Binder variants against a bacterial peptidase M10 metallopeptidase domain-containing protein

Target sequence: MRFLFASISFCLMALGQGAACAESIRDQEIAECRSGEIAVWNDGVDRPAIHSSLRIAYRHDDAPPWFDRSEVEALVSRAANAWAGCGVPVVIVPDAQADPRLPGTVRVQWSEAGSRGNFGLSNLSARTLSLGPGAFALLRSRNPSYNAMQTLQMVLSHELGHFFGLMAHSRRCIDVLSYYHDGKGARCFTRDPAGIGAFVEYRHTLPTACDIERCRAVNGLPPLQKSTAPAGRR

Starting binder sequence: MEELFDFFEKMDINNKPFVYMDMMSGLSDELSENGFSPKKSLKVIDKAMDIFDSGKSKEERKKEYKKLIKEAFKEGKKD

Predicted complex (target, then binder):
């Protein structure tokens, strides 16, 4: 058994407390948003969600053959469910039953044209979330050890965030809405700068506590977490 | 074109673990802003990954990125 000093994620049963295993710094960042940790790049202007409620429909046409329909549907559902903490209502609807005339309808689709060479691209006026088959194919060909499903989960969660109103990218490395740098020498921040290099992808695959609190704020909702995080400092 | 040269200049200061993700997202954005089709963009990105993995020095790779971008503009941005 290992304590927080010795390692990440150990069971505390030897301490007689029955507590869960100790969380890594990365796990703590995912679960907790400390005061001052919501910060964005100057690359967008946040706004309310595109509608007071969202309806997400997935279309599997043109998906790469290694992405099974039911598996992608599960990832879409997981991303939408994780965003529900924002407090903007969100539901999944079958593509065959999706009415594009209904406000707040977002079509998740595979489109080279719509994704423009990215993994994913949100178009708020068209209400489309376009996934890039070519980008995923290139990633697969270059690094077959990449977890394609984890990458897709992260892309779905990231792009959905834009429909909830998170337009600027986060400066916090772990956030699903993060960009790692500004292209001018500034880098994202993390509580664990020494450990970040051990990850192929540091962004969480779902919205973090900070992504959720930011989402609530831009939509005029009260915070879920009190900003009394134990900074062991003030 | 200059934006693309700047991208590669700054990319080489990034840590290795994130370089492919930077290329797939950041370079794709710059190429799209410069009018490249998705197919042309992915072709350029694929070649940029070859240059990064080539084992050449940082200075030699910078020269090759610039050559890659100039050739891509010369060959045409559209399918």
């Amino acid at each position: 058994m290992r304590f927080l000093f010795a390692s990440i994620s150990f069971c505390l049963m030897a301490l007689g407390q029955g507590a869960a295993c100790a969380e890594s710094i990365r796990d703590q960042e995912i679960a907790e948003c400390r005061s001052g940790e919501i910060a964005v790049w100057n690359d967008g202007v946040d706004r309310p969600a595109i509608h007071s409620s969202l309806r997400i429909a997935y279309r599997h046409d043109d998906a790469p053959p290694w992405f099974d329909r039911s598996e992608v549907e599960a990832l879409v559902s997981r991303a939408a469910n994780a965003w529900a903490g924002c407090g903007v209502p969100v539901v999944i609807v079958p593509d065959a039953q999706a009415d594009p005339r209904l406000p707040g309808t977002v079509r998740v689709q595979w489109s080279e044209a719509g994704s423009r060479g990215n993994f994913g691209l949100s178009n708020l006026s068209a209400r489309t979330l376009s996934l890039g088959p070519g980008a995923f194919a290139l990633l697969r060909s270059r690094n077959p050890s990449y977890n394609a499903m984890q990458t897709l989960q992260m892309v779905l969660s990231h792009e959905l965030g834009h429909f909830f109103g998170l337009m600027a990218h986060s400066r916090r490395c772990i956030d699903v809405l993060s960009y790692y740098h500004d292209g001018k020498g500034a880098r994202c921040f993390t509580r664990d700068p020494a450990g970040i290099g051990a990850f192929v992808e540091y962004r969480h695959t779902l919205p973090t506590a900070c992504d959720i609190e930011r989402c609530r704020a831009v939509n005029g909702l009260p915070p879920l977490q009190k900003s009394t995080a134990p900074a062991g400092r003030r | 074109m200059e934006e693309l040269f700047d991208f590669f200049e700054k990319m080489d200061i990034n840590n290795k673990p994130f370089v492919y993700m930077d290329m797939m997202s950041g370079l794709s954005d710059e190429l799209s802003e410069n009018g490249f089709s998705p197919k042309k963009s992915l072709k350029v990105i694929d070649k940029a990954m070859d240059i990064f993995d080539s084992g050449k020095s940082k200075e030699e790779r910078k020269k090759e990125y610039k050559k890659l971008i100039k050739e891509a503009f010369k060959e045409g941005k559209k399918d």

All structures and effects on binding described here are computed predictions, not measurements.

Variant 1. Met24Thr/Pro38Leu/Asp46Glu is made on the starting binder, the first working design. Binder Met24 lies against target Phe119, Ala135 and Leu138, and Pro38 against target Glu112 and Arg116, while Asp46 touches target Leu138 and forms a salt bridge with Arg142. The combination is predicted to be very damaging and is dropped. The binder can no longer be placed reliably, so the contacts cannot show which change is responsible.

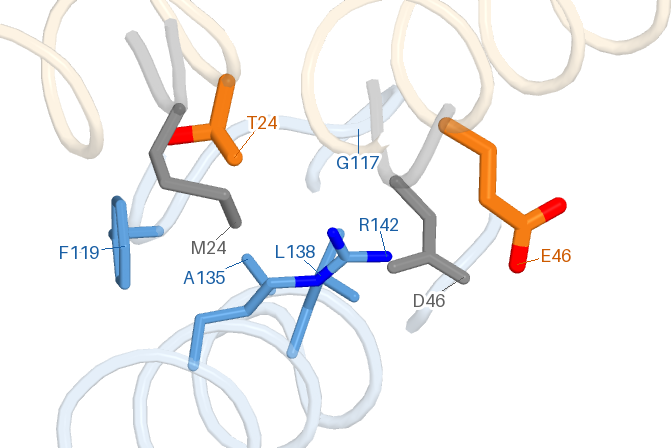
Met24Thr and Asp46Glu are shown near target Phe119, Leu138 and Arg142, with old side chains gray, new ones orange and target residues blue. Throughout, dashed lines are the polar contacts of just the one model drawn; the text goes by what most predictions agree on, which may be fewer bonds.

Variant 2. Phe18Ile/Leu42Pro/Asp50Ile alters the binder's contacts with target Tyr180 and Ile196 (from Phe18), Gly134 and Ala135 (from Leu42), and Arg142 (a salt bridge from Asp50). The modelled interaction gets much weaker. No dependable bound arrangement emerges. Proline may disrupt the binder's third helix, but its effect is not isolated.

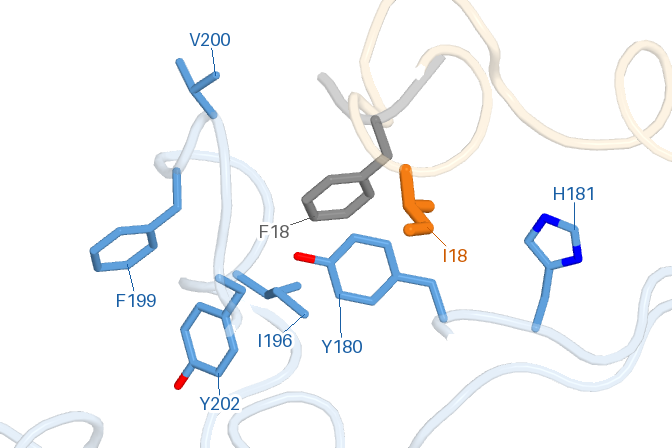
Phe18Ile is overlaid on the earlier design's pose, near target Tyr180, Ile196 and Val200.

Variant 3. In Pro17Phe/Leu42Ile/Asp46Met, the outgoing proline grazes target Val200, the leucine covers target Gly134 and Ala135, and the aspartate pairs with target Arg142. This set is predicted to be very harmful. The binder's placement is uncertain, and losing the aspartate's charge is only one possible cause.

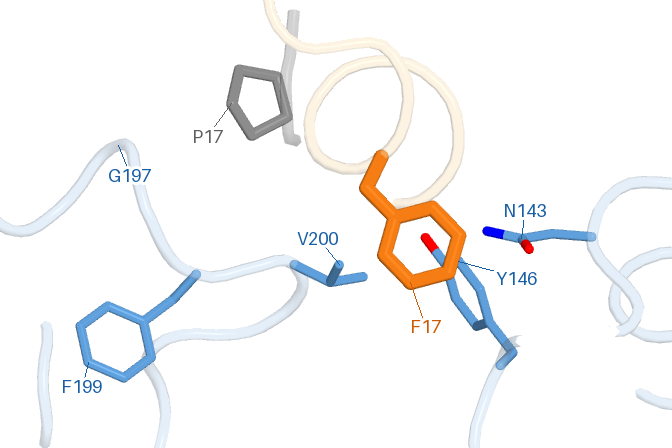
Pro17Phe is overlaid on the earlier design's pose, near target Asn143, Tyr146 and Val200.

Variant 4. Asp22Gln replaces a residue in the binder's second helix that hydrogen bonds to target His181. The modelled interaction gets much stronger, and this becomes the working design. Gln22 rests on target Tyr180, as binder Phe7 and Met11 now do, while binder Lys10 leaves target Gly183 and Lys184. A neutral amide probably suits this aromatic surface better than a carboxylate, which is costly to shield from water.

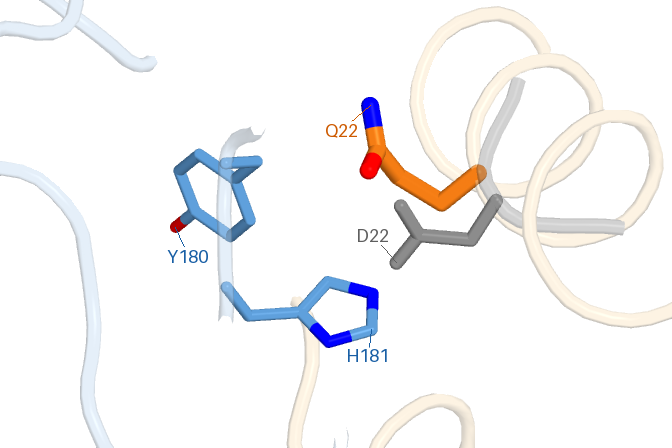
Asp22Gln is shown with target Tyr180 and His181.

Variant 5. Phe7Gln removes a ring in the binder's first helix that contacts target Tyr180, His181 and Arg187. The change is predicted to be tolerated, without benefit, and is not kept. Gln7 sits against target His181 and Gly183, and the ring seems dispensable.

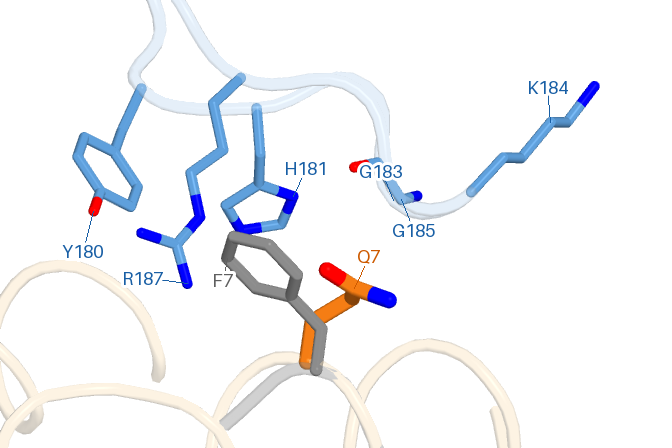
Phe7Gln is shown with target Tyr180, His181, Gly183 and Arg187.

Variant 6. Asn34Glu adds a negative charge at a binder position with no lasting target contact. The modelled interaction stays about the same, and Asn34 remains. The glutamate finds no steady partner either, which probably explains the indifference.

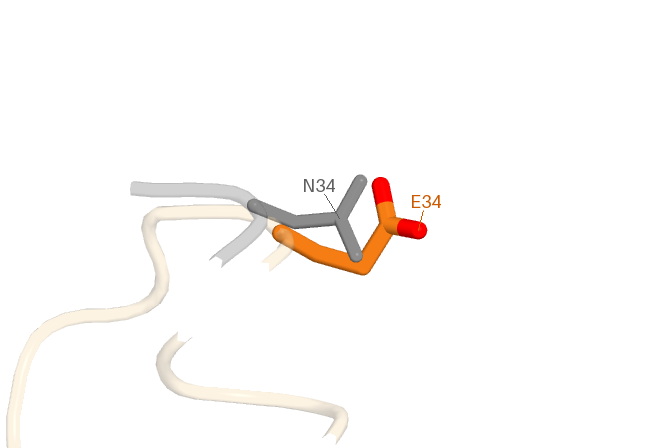
Asn34Glu is shown with no target residue close enough to draw.

Variant 7. Leu42Asn puts a polar group where the binder's leucine covers target Gly117, Gly134 and Ala135. It is predicted to be damaging. Asn42 only brushes this patch, and binder Met11 loses target Tyr180. Such small target residues likely need a larger nonpolar partner to fill the space above them.

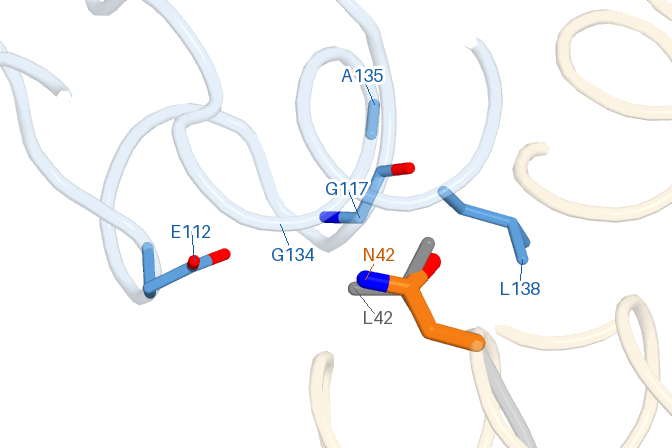
Leu42Asn is shown with target Gly117, Gly134 and Ala135.

Variant 8. Ile13Lys changes a binder loop residue that has no consistent contact with the target. Predicted to be helpful, it joins Asp22Gln in the working design. Lys13 has no steady partner either, but binder Phe18, Tyr20 and Met21 gain contacts with target Glu201, Asn143 and Thr151, respectively. The benefit appears indirect, perhaps because lysine suits a loop in water better than isoleucine does.

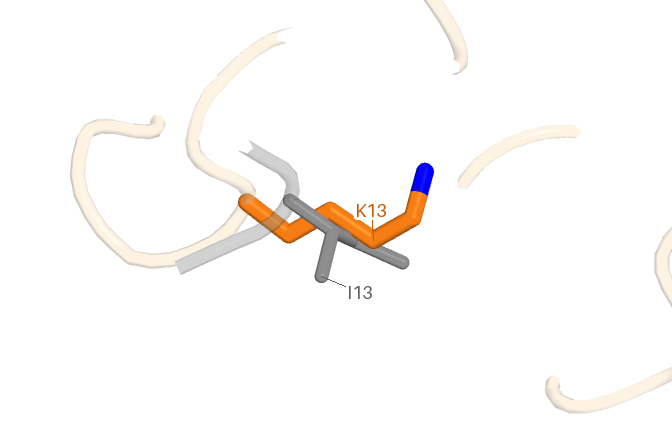
Ile13Lys is shown with no target residue within drawing range.

Variant 9. Glu3Tyr/Met49Glu/Asp50Gln involves binder Glu3, which skims target Gly183 and Lys184; Met49, which lies on target Leu138 and Arg142; and Asp50, which pairs with that arginine. The modelled interaction becomes far weaker. The binder shifts, Tyr3 has no stable contact, and Glu49 and Gln50 touch target Arg142 without salt bridges. Losing both nonpolar cover and a charge pair may be the cause.

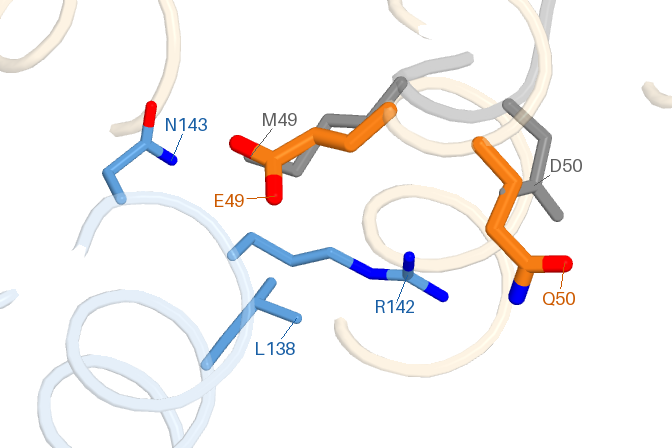
Met49Glu and Asp50Gln are shown with target Leu138, Arg142 and Asn143.

Variant 10. Gln22Lys exchanges the binder glutamine resting on target Tyr180 for a positively charged residue. This is predicted to be severely damaging. Lys22 comes close to target Arg203, and binder Asp29 loses its hydrogen bond to target Asn118. Repulsion from the arginine is the likely reason, though charge pairing cannot be the whole story here, since glutamine also outperforms aspartate.

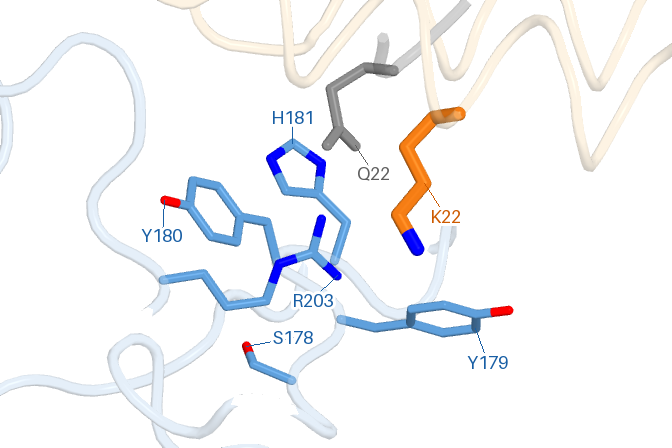
Gln22Lys is shown with target Tyr180, His181 and Arg203.

Variant 11. Ile45Arg lengthens a binder side chain in light contact with target Leu138. The modelled interaction weakens. Arg45 hydrogen bonds to the backbone of target Gly117, but the neighbouring contacts rearrange: binder Ser28 gains a hydrogen bond to target Asn118 as binder Asp29 loses one. The bulky, charged group may disturb more than it adds.

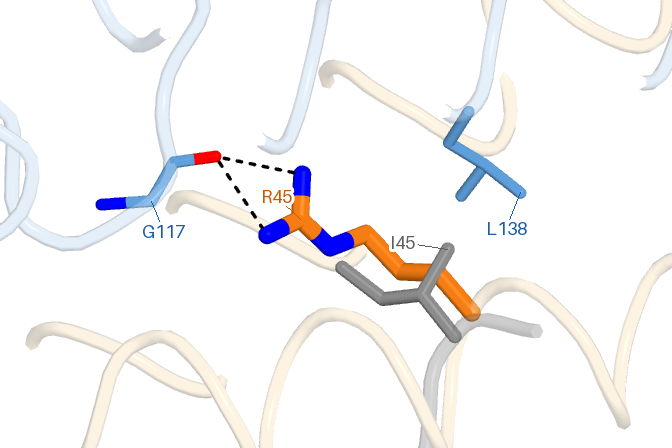
Ile45Arg is shown with target Gly117 and Leu138.

Variant 12. Pro38Asn replaces the proline early in the binder's third helix, which sits against target Glu112 and Arg116. The predicted effect is very harmful. Asn38 still touches target Arg116 and hydrogen bonds to the Glu112 backbone, while binder Ser28 loses its packing against target Gly117. These modest differences do not explain so large a loss; proline's rigidity may matter.

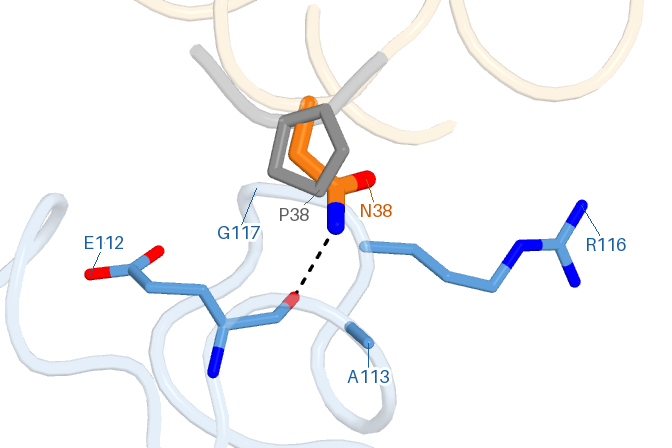
Pro38Asn is shown with target Glu112, Arg116 and Gly117.

Variant 13. Phe7His puts a smaller, more polar ring where the binder touches target Tyr180, His181 and Arg187. It is predicted to be harmless but no better, so Phe7 stays. His7 hydrogen bonds to target His181, possibly offsetting the contact that it and binder Gln22 lose with target Tyr180.

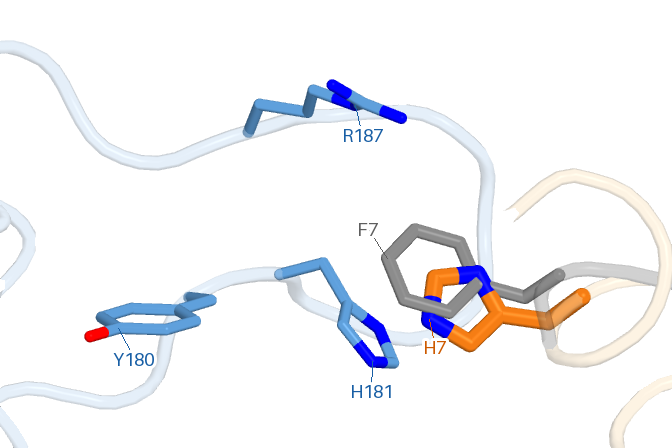
Phe7His is shown with target Tyr180, His181 and Arg187.

Variant 14. Asp46Tyr replaces a binder residue that touches target Leu138 and holds target Arg142 through a salt bridge and a backbone hydrogen bond. A weaker modelled interaction results. Tyr46 lies against both residues but makes neither polar link, suggesting that bulk cannot substitute for the charge pair.

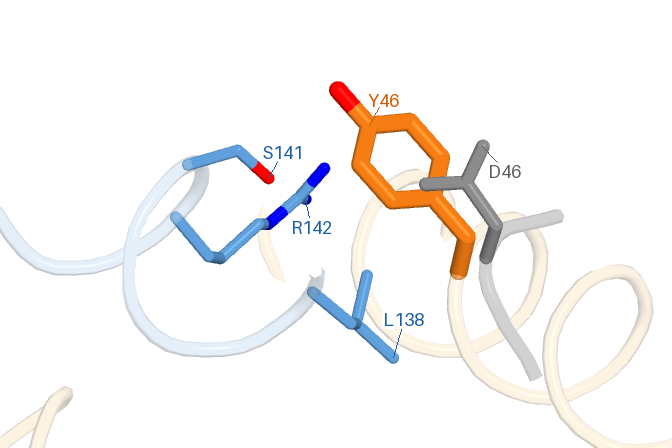
Asp46Tyr is shown with target Leu138, Ser141 and Arg142.

Variant 15. Lys16His/Asp29Thr/Asp50Gln alters, in order, the binder's glancing contact with target Asn143, its hydrogen bond to target Asn118 and a salt bridge to target Arg142. Together the changes are predicted to be harmful. The binder moves, with His16 just reaching target Gly197, Thr29 just reaching target Asn118, and Gln50 lying against target Arg142. The lost polar links may both contribute.

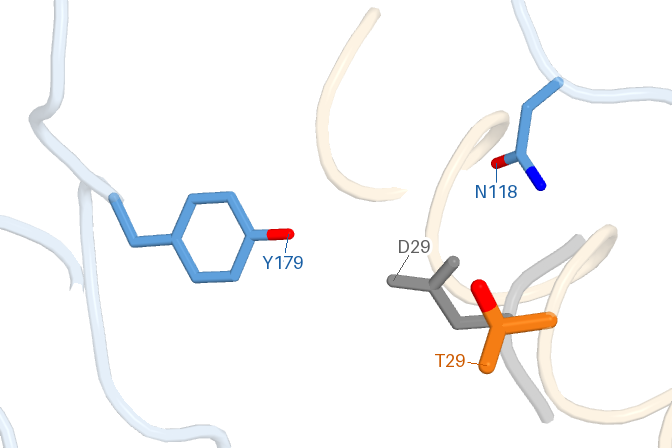
Asp29Thr is shown with target Asn118 and Tyr179.

Variant 16. Phe7Leu/Ile45Thr/Glu71Asp changes binder Phe7, on target Tyr180, His181 and Arg187; Ile45, at the edge of target Leu138; and Glu71, which has no steady partner. The modelled interaction gets weaker. Leu7 meets target His181 and Gly183, Thr45 still grazes target Leu138, and Asp71 remains free. Since position 7 accepts other residues, the more polar Thr45 is a plausible but unproven cause.

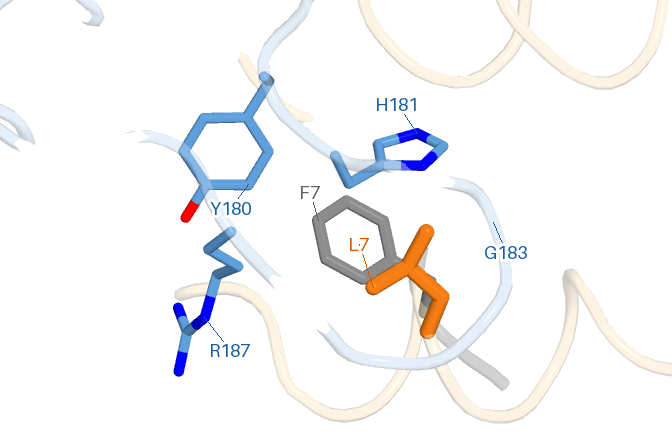
Phe7Leu is shown with target Tyr180, His181, Gly183 and Arg187.

Variant 17. Asp50Lys reverses the charge of a binder residue paired with target Arg142. The reversal is predicted to be damaging. Lys50 stays beside the arginine, so attraction presumably gives way to repulsion.

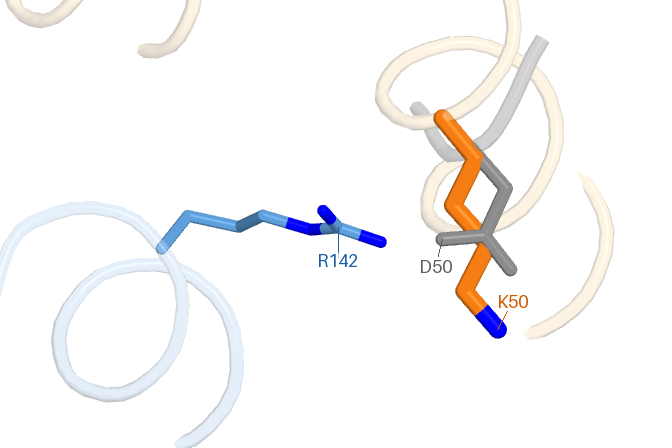
Asp50Lys is shown with target Arg142.

Variant 18. Phe7Leu/Met24Ile/Ser25Glu changes binder Phe7, on the patch around target His181; Met24, on target Phe119, Ala135, Leu138 and Leu139; and Ser25, which only skims target Asn118 and Phe119. The set is predicted to be advantageous and enters the working design. Leu7 touches target His181 and Gly183, and Ile24 keeps the methionine's partners. Glu25 lies on target Phe119, makes a backbone hydrogen bond to target Asn118 and forms a salt bridge with target Arg203. That bridge is a likely source of the gain, although no variant tests it alone.

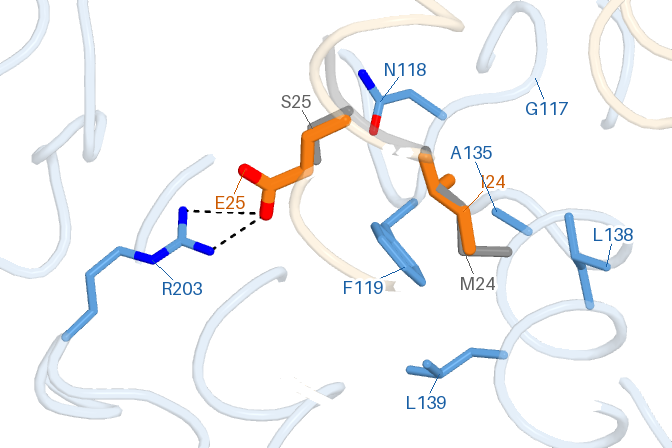
Met24Ile and Ser25Glu are shown with target Asn118, Phe119, Leu138 and Arg203.

The best design overall is variant 18, which carries Phe7Leu/Ile13Lys/Asp22Gln/Met24Ile/Ser25Glu and has a much stronger modelled interaction than the starting binder.

Final binder sequence: MEELFDLFEKMDKNNKPFVYMQMIEGLSDELSENGFSPKKSLKVIDKAMDIFDSGKSKEERKKEYKKLIKEAFKEGKKD

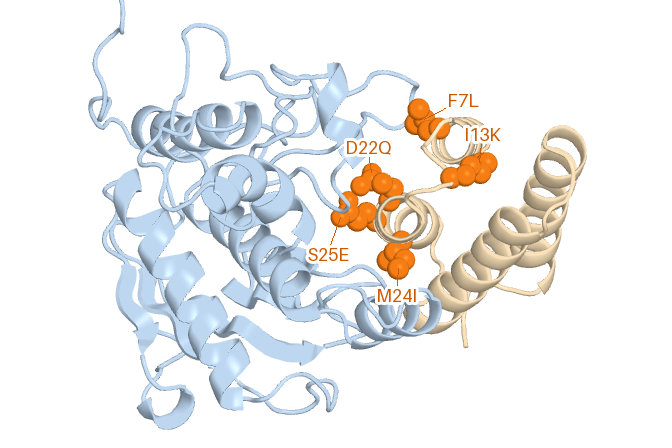
The whole final complex is shown with the target pale blue, the binder pale orange and the side chains that differ from the start as orange spheres.

The predictions favor an interface carried mainly by the binder's second and third helices. On the second, they favor neutral glutamine at position 22, over aspartate or lysine, joining binder Phe18 and Met11 on target Tyr180. The best design also has nonpolar residues at 21 and 24 against target Phe119 and Leu139, glutamate at 25 facing target Arg203, and hydrogen bonds from Ser28 and Asp29 to target Gly117 and Asn118, though none of these is tested singly.

On the third helix, the predictions favor proline at 38, leucine at 42 by target Gly117 and Gly134, and nonpolar residues at 45 and probably 49 beside target Leu138. They favor aspartates at 46 and 50, which join binder Asp53 around target Arg142. Elsewhere in the binder, lysine is preferred to isoleucine at 13, and positions 7 and 34 allow some freedom. The choices to avoid, by these predictions, are a positive charge at 22, 45 or 50, a short polar residue at 42, and giving up Pro38 for a hydrogen bond or the charge of Asp46 for bulk.